Interface mutations in a minibinder designed against Endonuclease 8 1

A tyrosine on a loop, flanked by a leucine and a glycine, marked the binding site on the target, Endonuclease 8 1 from Actinomycetes. Much of the remaining site was rich in arginine. All structures and binding effects described here were computed rather than measured, and could be mistaken.

Target sequence: MPEGHTLHRLAGLHHELFAGRRVRVASPQGRFATSASLLDGSVLERAEAHGKHLFHHYGPDRVVHVHLGLYGTFSQSELPVTEPRGQVRMRIVGETHWADLRGPTACELLTGEEVAALRARLGPDPLRADADPERAWARISRSRSSIAALLMDQEVLAGVGNVYRAEVLFRHGIPPRTPGRELAREQWELIWADLVELMADGVRVGRIDTVRPEHTPEATGRPPRQDRHGGEVYVYRRAGMPCLVCGTPVATADLAGRKLYWCPTCQPG

Starting binder sequence: MSSDEDLARFEEEIEELLEEIKDEGEALEEENPDLTEVPVWAELPPDSTDLRDLRFVIEFEFPSGVITFHFDNFEELKDAFQ

Folding the sequences together gives this model.
Amino acid sequence: MPEGHTLHRLAGLHHELFAGRRVRVASPQGRFATSASLLDGSVLERAEAHGKHLFHHYGPDRVVHVHLGLYGTFSQSELPVTEPRGQVRMRIVGETHWADLRGPTACELLTGEEVAALRARLGPDPLRADADPERAWARISRSRSSIAALLMDQEVLAGVGNVYRAEVLFRHGIPPRTPGRELAREQWELIWADLVELMADGVRVGRIDTVRPEHTPEATGRPPRQDRHGGEVYVYRRAGMPCLVCGTPVATADLAGRKLYWCPTCQPG
Amino acid sequence: MSSDEDLARFEEEIEELLEEIKDEGEALEEENPDLTEVPVWAELPPDSTDLRDLRFVIEFEFPSGVITFHFDNFEELKDAFQ
Repeated sequence: MPEGHTLHRLAGLHHELFAGRRVRVASPQGRFATSASLLDGSVLERAEAHGKHLFHHYGPDRVVHVHLGLYGTFSQSELPVTEPRGQVRMRIVGETHWADLRGPTACELLTGEEVAALRARLGPDPLRADADPERAWARISRSRSSIAALLMDQEVLAGVGNVYRAEVLFRHGIPPRTPGRELAREQWELIWADLVELMADGVRVGRIDTVRPEHTPEATGRPPRQDRHGGEVYVYRRAGMPCLVCGTPVATADLAGRKLYWCPTCQPG
Repeated sequence: MSSDEDLARFEEEIEELLEEIKDEGEALEEENPDLTEVPVWAELPPDSTDLRDLRFVIEFEFPSGVITFHFDNFEELKDAFQ
């Protein structure tokens, strides 16, 4: 599942490939056909992300909102176009590239007011300049829900998925079941600052690397990660493997249907 | 508990397998210079909101063409990767 850094990468790429030029817009599967016809031949002005939501602006009241969800994809290729493969919700064709959207949970043409309303319901996004971490803290500090649940709640904090959740809690020694109201403000400030840096690095390099320099394969003499689940991480999908810091087997459990990963020694609770 | 928790668990299983397939595809691309991309995606039929109706596609892209594998549901996909 894409986390918010992936959506910011996608928005940046779409801005690079399409912004400032007329594009052809179609809906090969048909479910976006009316909206596509209204946009076809228009200038895509800019692309941006908020959390796991992508926005293509064609004007102040003509914004395409995309939410990929669990299984959606938005891929691009150099011209010429090929026949649509699979259920393509939206195809965009620019001067050098084209892109196909498949399987989104949302693909809709919104007014500026509707975009503002949607974004008002989302938590702050660590990758946005307009993010206000106090909005997230206000929700976290009063909640009896676990910090693990709160970090995944997109109305509390936008763009954080299971990888960044697991890793930031490990990096700051926080037990995942700590109630939000029991979290110190100083811990939240460290989490937020760390998310800003980690997610910005994820945008830059295209993978999630969370392991600190002193714990890398080079620094410790361990072999590099072999399983290709992205970058070097401390706990995410490492259940049963030795913690990179202390050797305790990484624990896993279900929380609200999603898997937790943590080191019980480094995150005592 | 609730059908919402059961749905979340199923979503987690799907996510894990899709991530695993994508990671293996990247490894294959690095090991096989003729293989340019291994995209994977899923989609619901237009008239469904039930995740059990998800269909999956994996493609192996070469300069000479594309080999496409279709899976009618998650169990078929999972069985292919067991």

The 82-residue binder met the target mainly through its acidic first helix and its first two strands, with binder L18, A42 and L54 resting against the tyrosine, target Y71. Each round applied mutations to the running best, initially this starting design.

Round 1 tested E19->Y + E26->Y + A27->E in the first helix. Binder E19 had formed a salt bridge with target R237, A27 had grazed target R228, and E26 had no lasting partner. The predicted result was a loss of affinity. The variant could not be placed reliably on the target, so the cause remained unclear, although removing an acid near an arginine may have contributed.

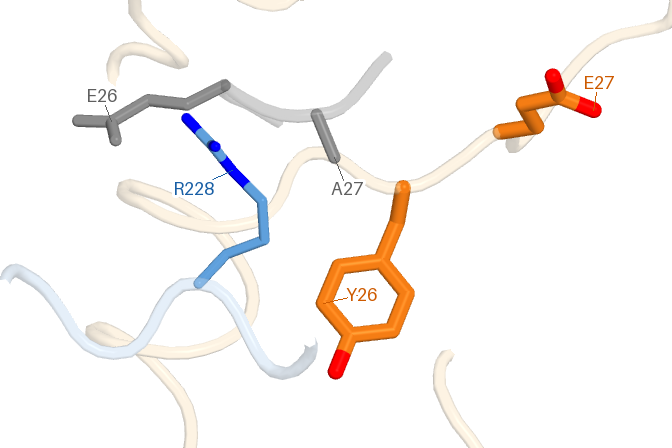
A27->E and E26->Y near target R228, overlaid on the earlier pose, with old side chains gray, new ones orange and target residues blue. Each close-up shows one of several predicted models, with close polar atoms joined by dashes; the text follows the consensus of the predictions, so the two can differ.

Round 2 tested E12->D + A42->G + H70->N. Helix residue E12 had paired with target R258 and hydrogen-bonded to the backbone of target K259. Binder A42, in the first strand, had touched target Y71, while H70, in the third, made no steady contact. The variant was predicted to show much stronger binding and became the running best. D12 kept the salt bridge, N70 remained unengaged, and G42 formed a backbone-to-backbone hydrogen bond with target Y71. Removing the methyl group plausibly let the strand approach the loop, though no mutation was tested alone.

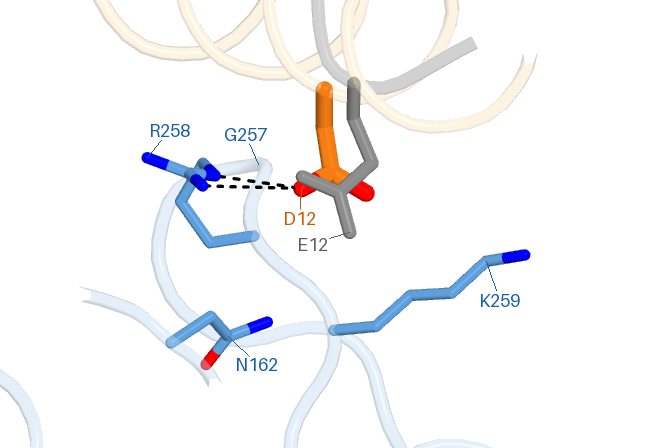
E12->D with target N162, G257, R258 and K259.

Round 3 tested E19->K + G42->V. Binder E19 had bonded to target Y236 and R237, and G42 to the backbone of target Y71. One would expect this variant to bind far more weakly than the running best. No dependable binding geometry emerged. Lysine may have been repelled by the arginine, and valine may have crowded the backbone contact.

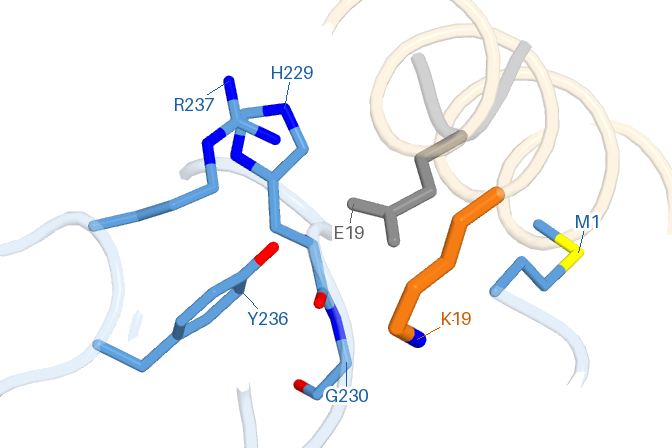
E19->K with target M1, H229, Y236 and R237.

Round 4 tested D12->I + E16->D + E20->L, at helix acids that had paired with target R258, K259 and R237, respectively. The prediction was a large loss of affinity. The complex was too uncertain to assign contacts, but placing hydrocarbon side chains opposite arginines probably spoiled the charge match.

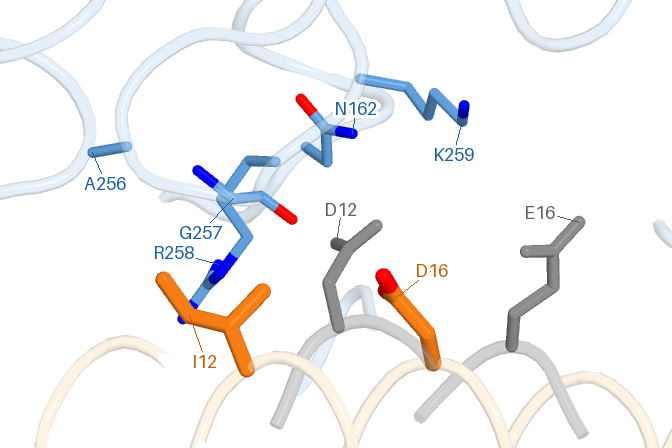
D12->I and E16->D with target N162, R258 and K259.

Round 5 tested D23->S + E37->K. Helix residue D23 had lain against target R228 and hydrogen-bonded to target H229, while loop residue E37 had only brushed target S75. Modelling indicated stronger binding than the running best, and both mutations were carried forward. S23 hydrogen-bonded to the backbone of target R228 and stayed against H229, while K37 bonded to target S77 and the backbone of Q76. Lysine's reach and ability to donate hydrogen bonds may have suited that strand, although the serine could equally have mattered.

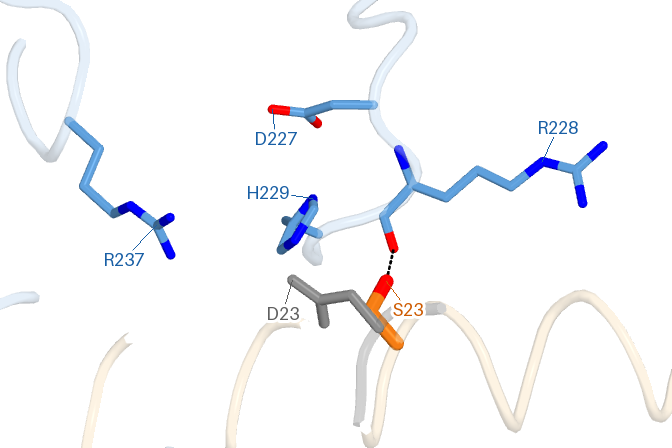
D23->S with target D227, R228, H229 and R237.

Round 6 tested M1->G + E16->D. The binder's terminal M1 had made marginal contact with target D254, and E16 had lain along target K259 in a salt bridge. One would expect the variant to bind more weakly than the running best. G1 had no partner, and D16 kept the charge pair without the packing. The shorter side chains perhaps gave up more than was gained from new contacts of binder I14 and L44 with target L70 and Y71.

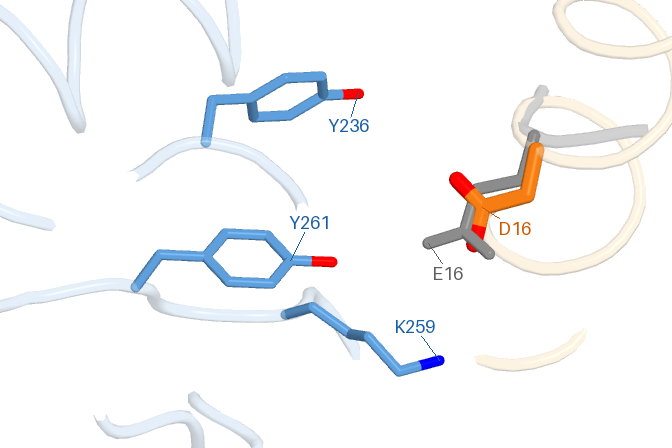
E16->D with target Y236, K259 and Y261.

Round 7 tested L18->I + E59->L. Helix residue L18 had touched target Y71, and E59, in the second strand, had paired with target R85. Predicted affinity rose, making this the running best. I18 stayed against the tyrosine and L59 rested on the arginine. Binder K22 gained a hydrogen bond to the backbone of target G72, the V40 backbone bonded to target T73, and W41 moved from target T73 to G86. The links from E19 to target R237 and from K37 to target S77 lapsed. Together, the mutations may have seated the binder better around the tyrosine loop.

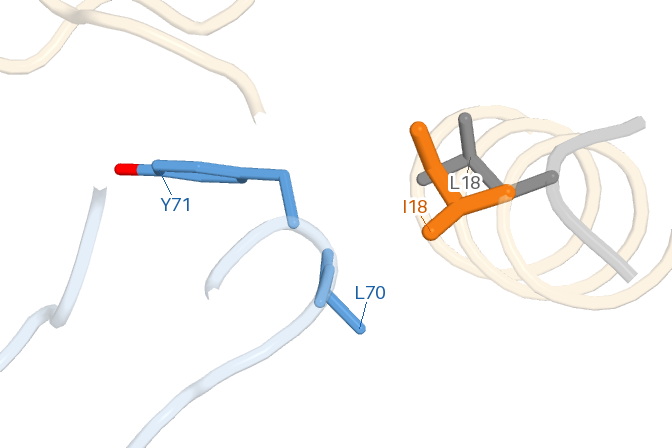
L18->I with target L70 and Y71.

Round 8 tested L54->W + E61->P. Loop residue L54 had leaned on target Y71, and E61, in the second strand, had formed a salt bridge with target R102. The variant was predicted to show much weaker binding than the running best. Its position on the target was unresolved. Tryptophan may have been too bulky, while proline removed a charge and could have distorted the strand.

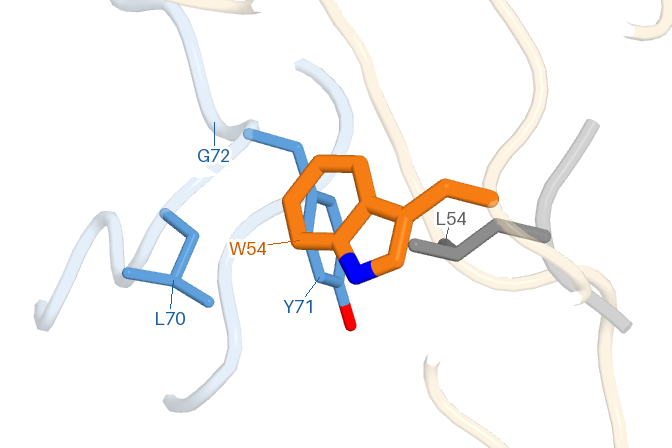
L54->W overlaid on the earlier pose, with target L70, Y71 and G72.

Round 9 tested E16->K + E19->W. Binder E16 had by now only skimmed target Y236, K259 and Y261, and E19 had rested on target P2. One would expect this variant to bind less tightly than the running best. W19 spread across target M1, P2, H229 and G230, but K16 sat against target R237. Repulsion between these like charges may have outweighed the added surface.

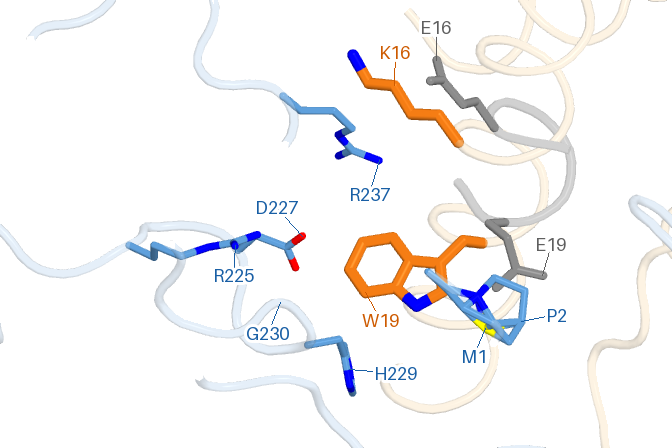
E19->W and E16->K with target M1, P2, H229, G230 and R237.

Round 10 tested E24->W + V66->Y. Helix residue E24 had no regular partner, and V66, in the third strand, had touched target R85. The prediction was near parity, and the running best was retained. W24 stayed clear of the target, Y66 met the same arginine, and binder R9 lost its packing against target G257. The larger rings apparently added little.

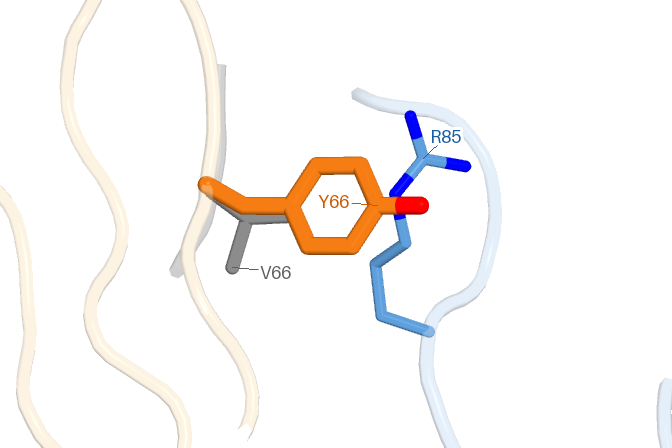
V66->Y with target R85.

Round 11 tested E19->P + G42->H + F56->A. Binder E19 had contacted target P2, G42 had bonded to target Y71, and second-strand F56 had grazed that tyrosine. Predicted affinity was far below that of the running best, and no trustworthy arrangement of the complex emerged. Proline could have broken the helix, histidine could have obstructed the backbone bond, and alanine could have loosened the fold.

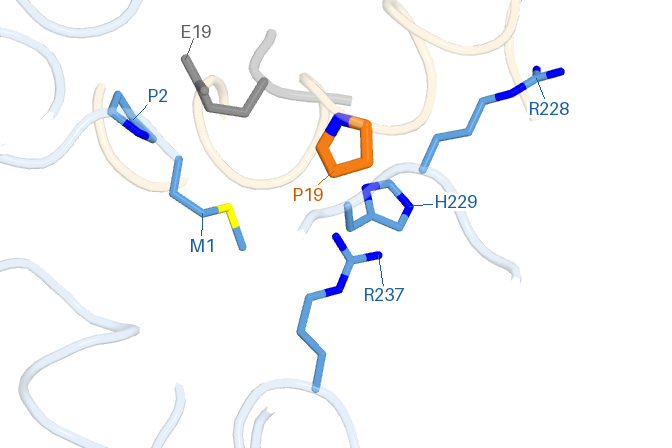
E19->P overlaid on the earlier pose, with target M1, P2, H229 and R237.

Round 12 tested D12->N + E16->I. Binder D12 had formed a salt bridge with target R258, whereas E16 had made only glancing contacts around target K259. One would expect the variant to bind about as tightly as the running best, and it was not adopted. N12 hydrogen-bonded to the arginine and remained against it, while I16 had no stable contact. A neutral polar group thus seemed sufficient at position 12, and the acid at 16 dispensable by this stage.

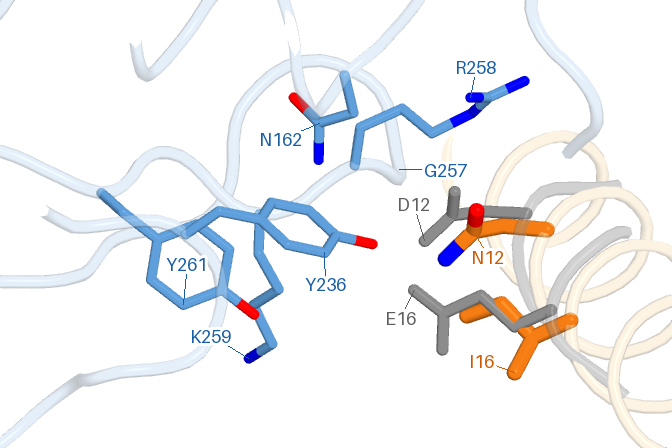
D12->N and E16->I with target Y236, R258, K259 and Y261.

Round 13 tested E11->A + K22->M in the helix. Binder E11 had lain against target L70, and K22 had bonded to the backbone of target G72. Predicted affinity fell sharply. Both new residues scarcely reached those partners, and binder R9, I18 and V40 lost contacts with target G257, Y71 and T73, respectively. New contacts, including an E19 salt bridge to target R237, did not compensate. Methionine cannot donate lysine's hydrogen bond, which, along with the shortened residue 11, may have loosened the hold on the loop.

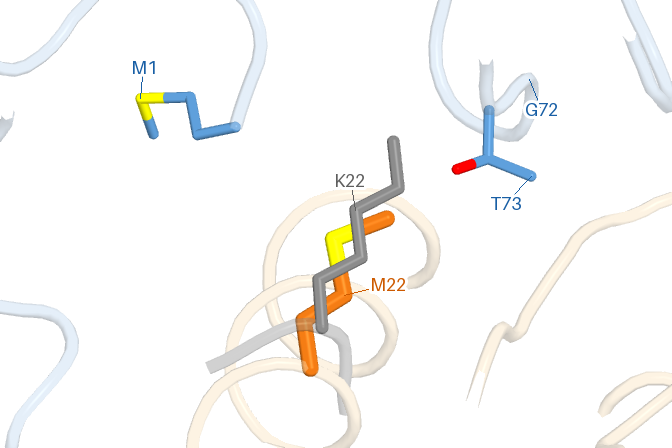
K22->M with target M1, G72 and T73.

Round 14 tested G42->I + L59->W. Binder G42 had bonded to the backbone of target Y71, and L59 had rested on target R85. The variant was predicted to show far weaker binding than the running best. No reliable complex was obtained. As with valine and histidine, bulk at position 42 was a likely cause, though the tryptophan could not be excluded.

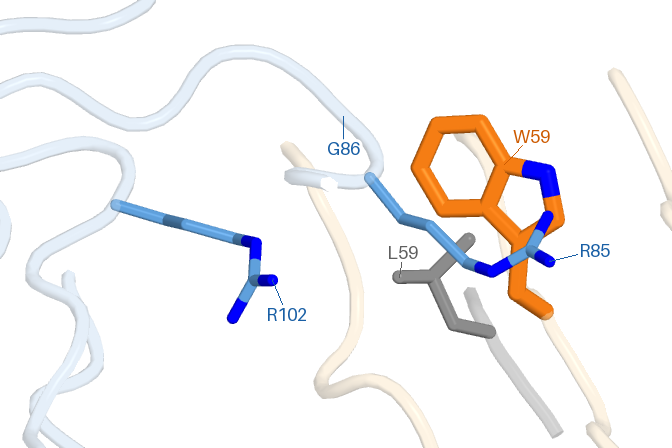
L59->W with target R85, G86 and R102.

Round 15 tested E5->F + R9->A + K22->M along the helix. Binder E5 had touched target A256, R9 had paired with target D254 and made a backbone bond with G257, and K22 had bonded to target G72. One would expect the variant to bind far more weakly than the running best. None of the new residues held a contact, and I18 again left target Y71. The helix had probably lost anchorage both near its start and at the tyrosine loop.

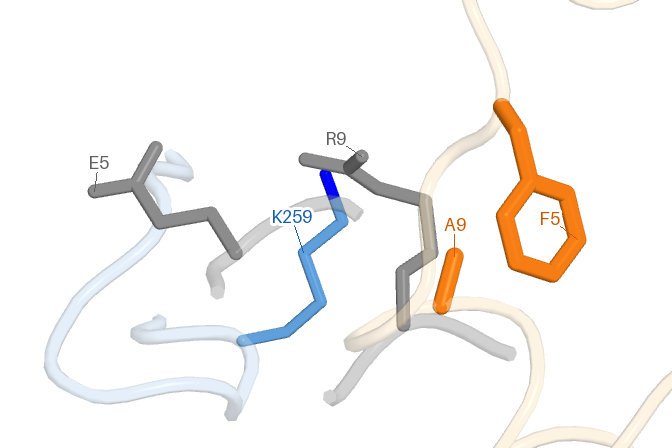
R9->A and E5->F near target K259, with the old binder overlaid on the new pose.

Round 16 tested A27->G + E61->N. Binder A27 had lightly touched target R228, and E61 had paired with target R102. The computed outcome was a large loss of affinity, and the binding mode could not be established. Glycine may have destabilized the helix, while asparagine could not preserve the salt bridge.

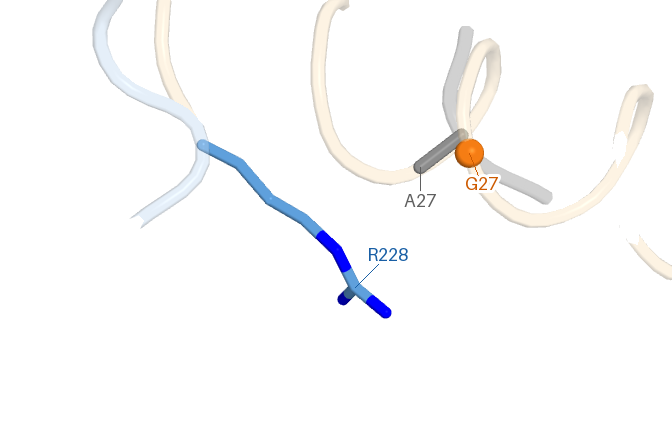
A27->G overlaid on the earlier pose, with target R228.

Round 17 tested E20->R + K22->R. Binder E20 had paired with target R237, and K22 had bonded to the backbone of target G72. The variant was predicted to show weaker binding than the running best. R20 found no partner. R22 kept the hydrogen bond, yet binder R9, I18 and V40 lost the same contacts as in round 13. Either the charge reversal or the larger group at position 22 may have shifted the binder.

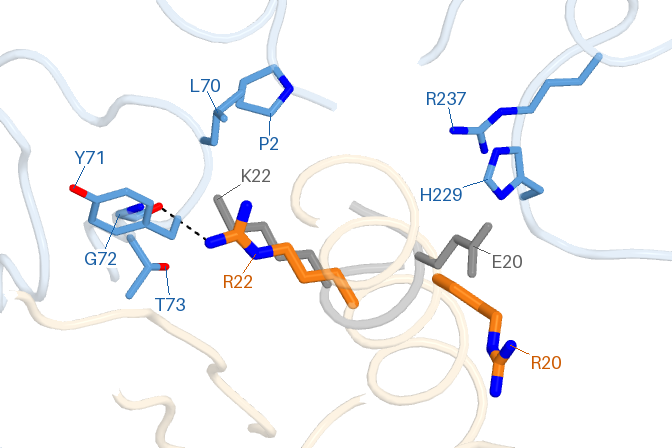
K22->R and E20->R with target Y71, G72, T73 and R237.

The best design overall came from round 7 and was predicted to bind far more strongly than the start. It carried E12->D + L18->I + D23->S + E37->K + A42->G + E59->L + H70->N.

Final binder sequence: MSSDEDLARFEDEIEELIEEIKSEGEALEEENPDLTKVPVWGELPPDSTDLRDLRFVILFEFPSGVITFNFDNFEELKDAFQ

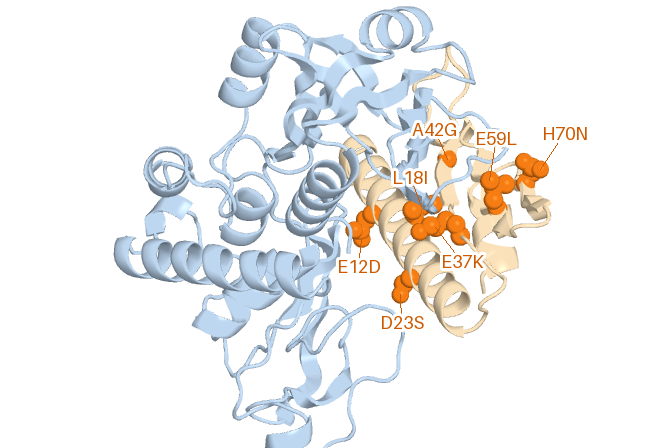
The final complex, with the target pale blue, the binder pale orange and side chains that differ from the start as orange spheres.

Taken together, the predictions favored a close fit to target L70 through T73, although mutations always came in groups and individual roles remained inferences. On the binder, that fit involved glycine at 42, lysine at 22 and the V40 backbone for hydrogen bonding, aliphatic side chains at 18 and 54 against target Y71, and E11 against target L70.

Around this center, the favored binder met the target's arginines with a short polar residue at 12 and an acid at 15 for R258, and acids at 20, 31 and 61 for R237, R228 and R102. Target R85 accepted nonpolar contact from binder L59 and V66. Binder R9 complemented target D254, K37 reached the backbone of target Q76, and W41 and E43 met target G86 and Q87. The predictions disfavored variants with bulk at 42, methionine at 22, positive charge facing target R237, loss of the acid at 20 or 61, or proline within a helix or strand, and no variant with an added aromatic side chain improved predicted binding.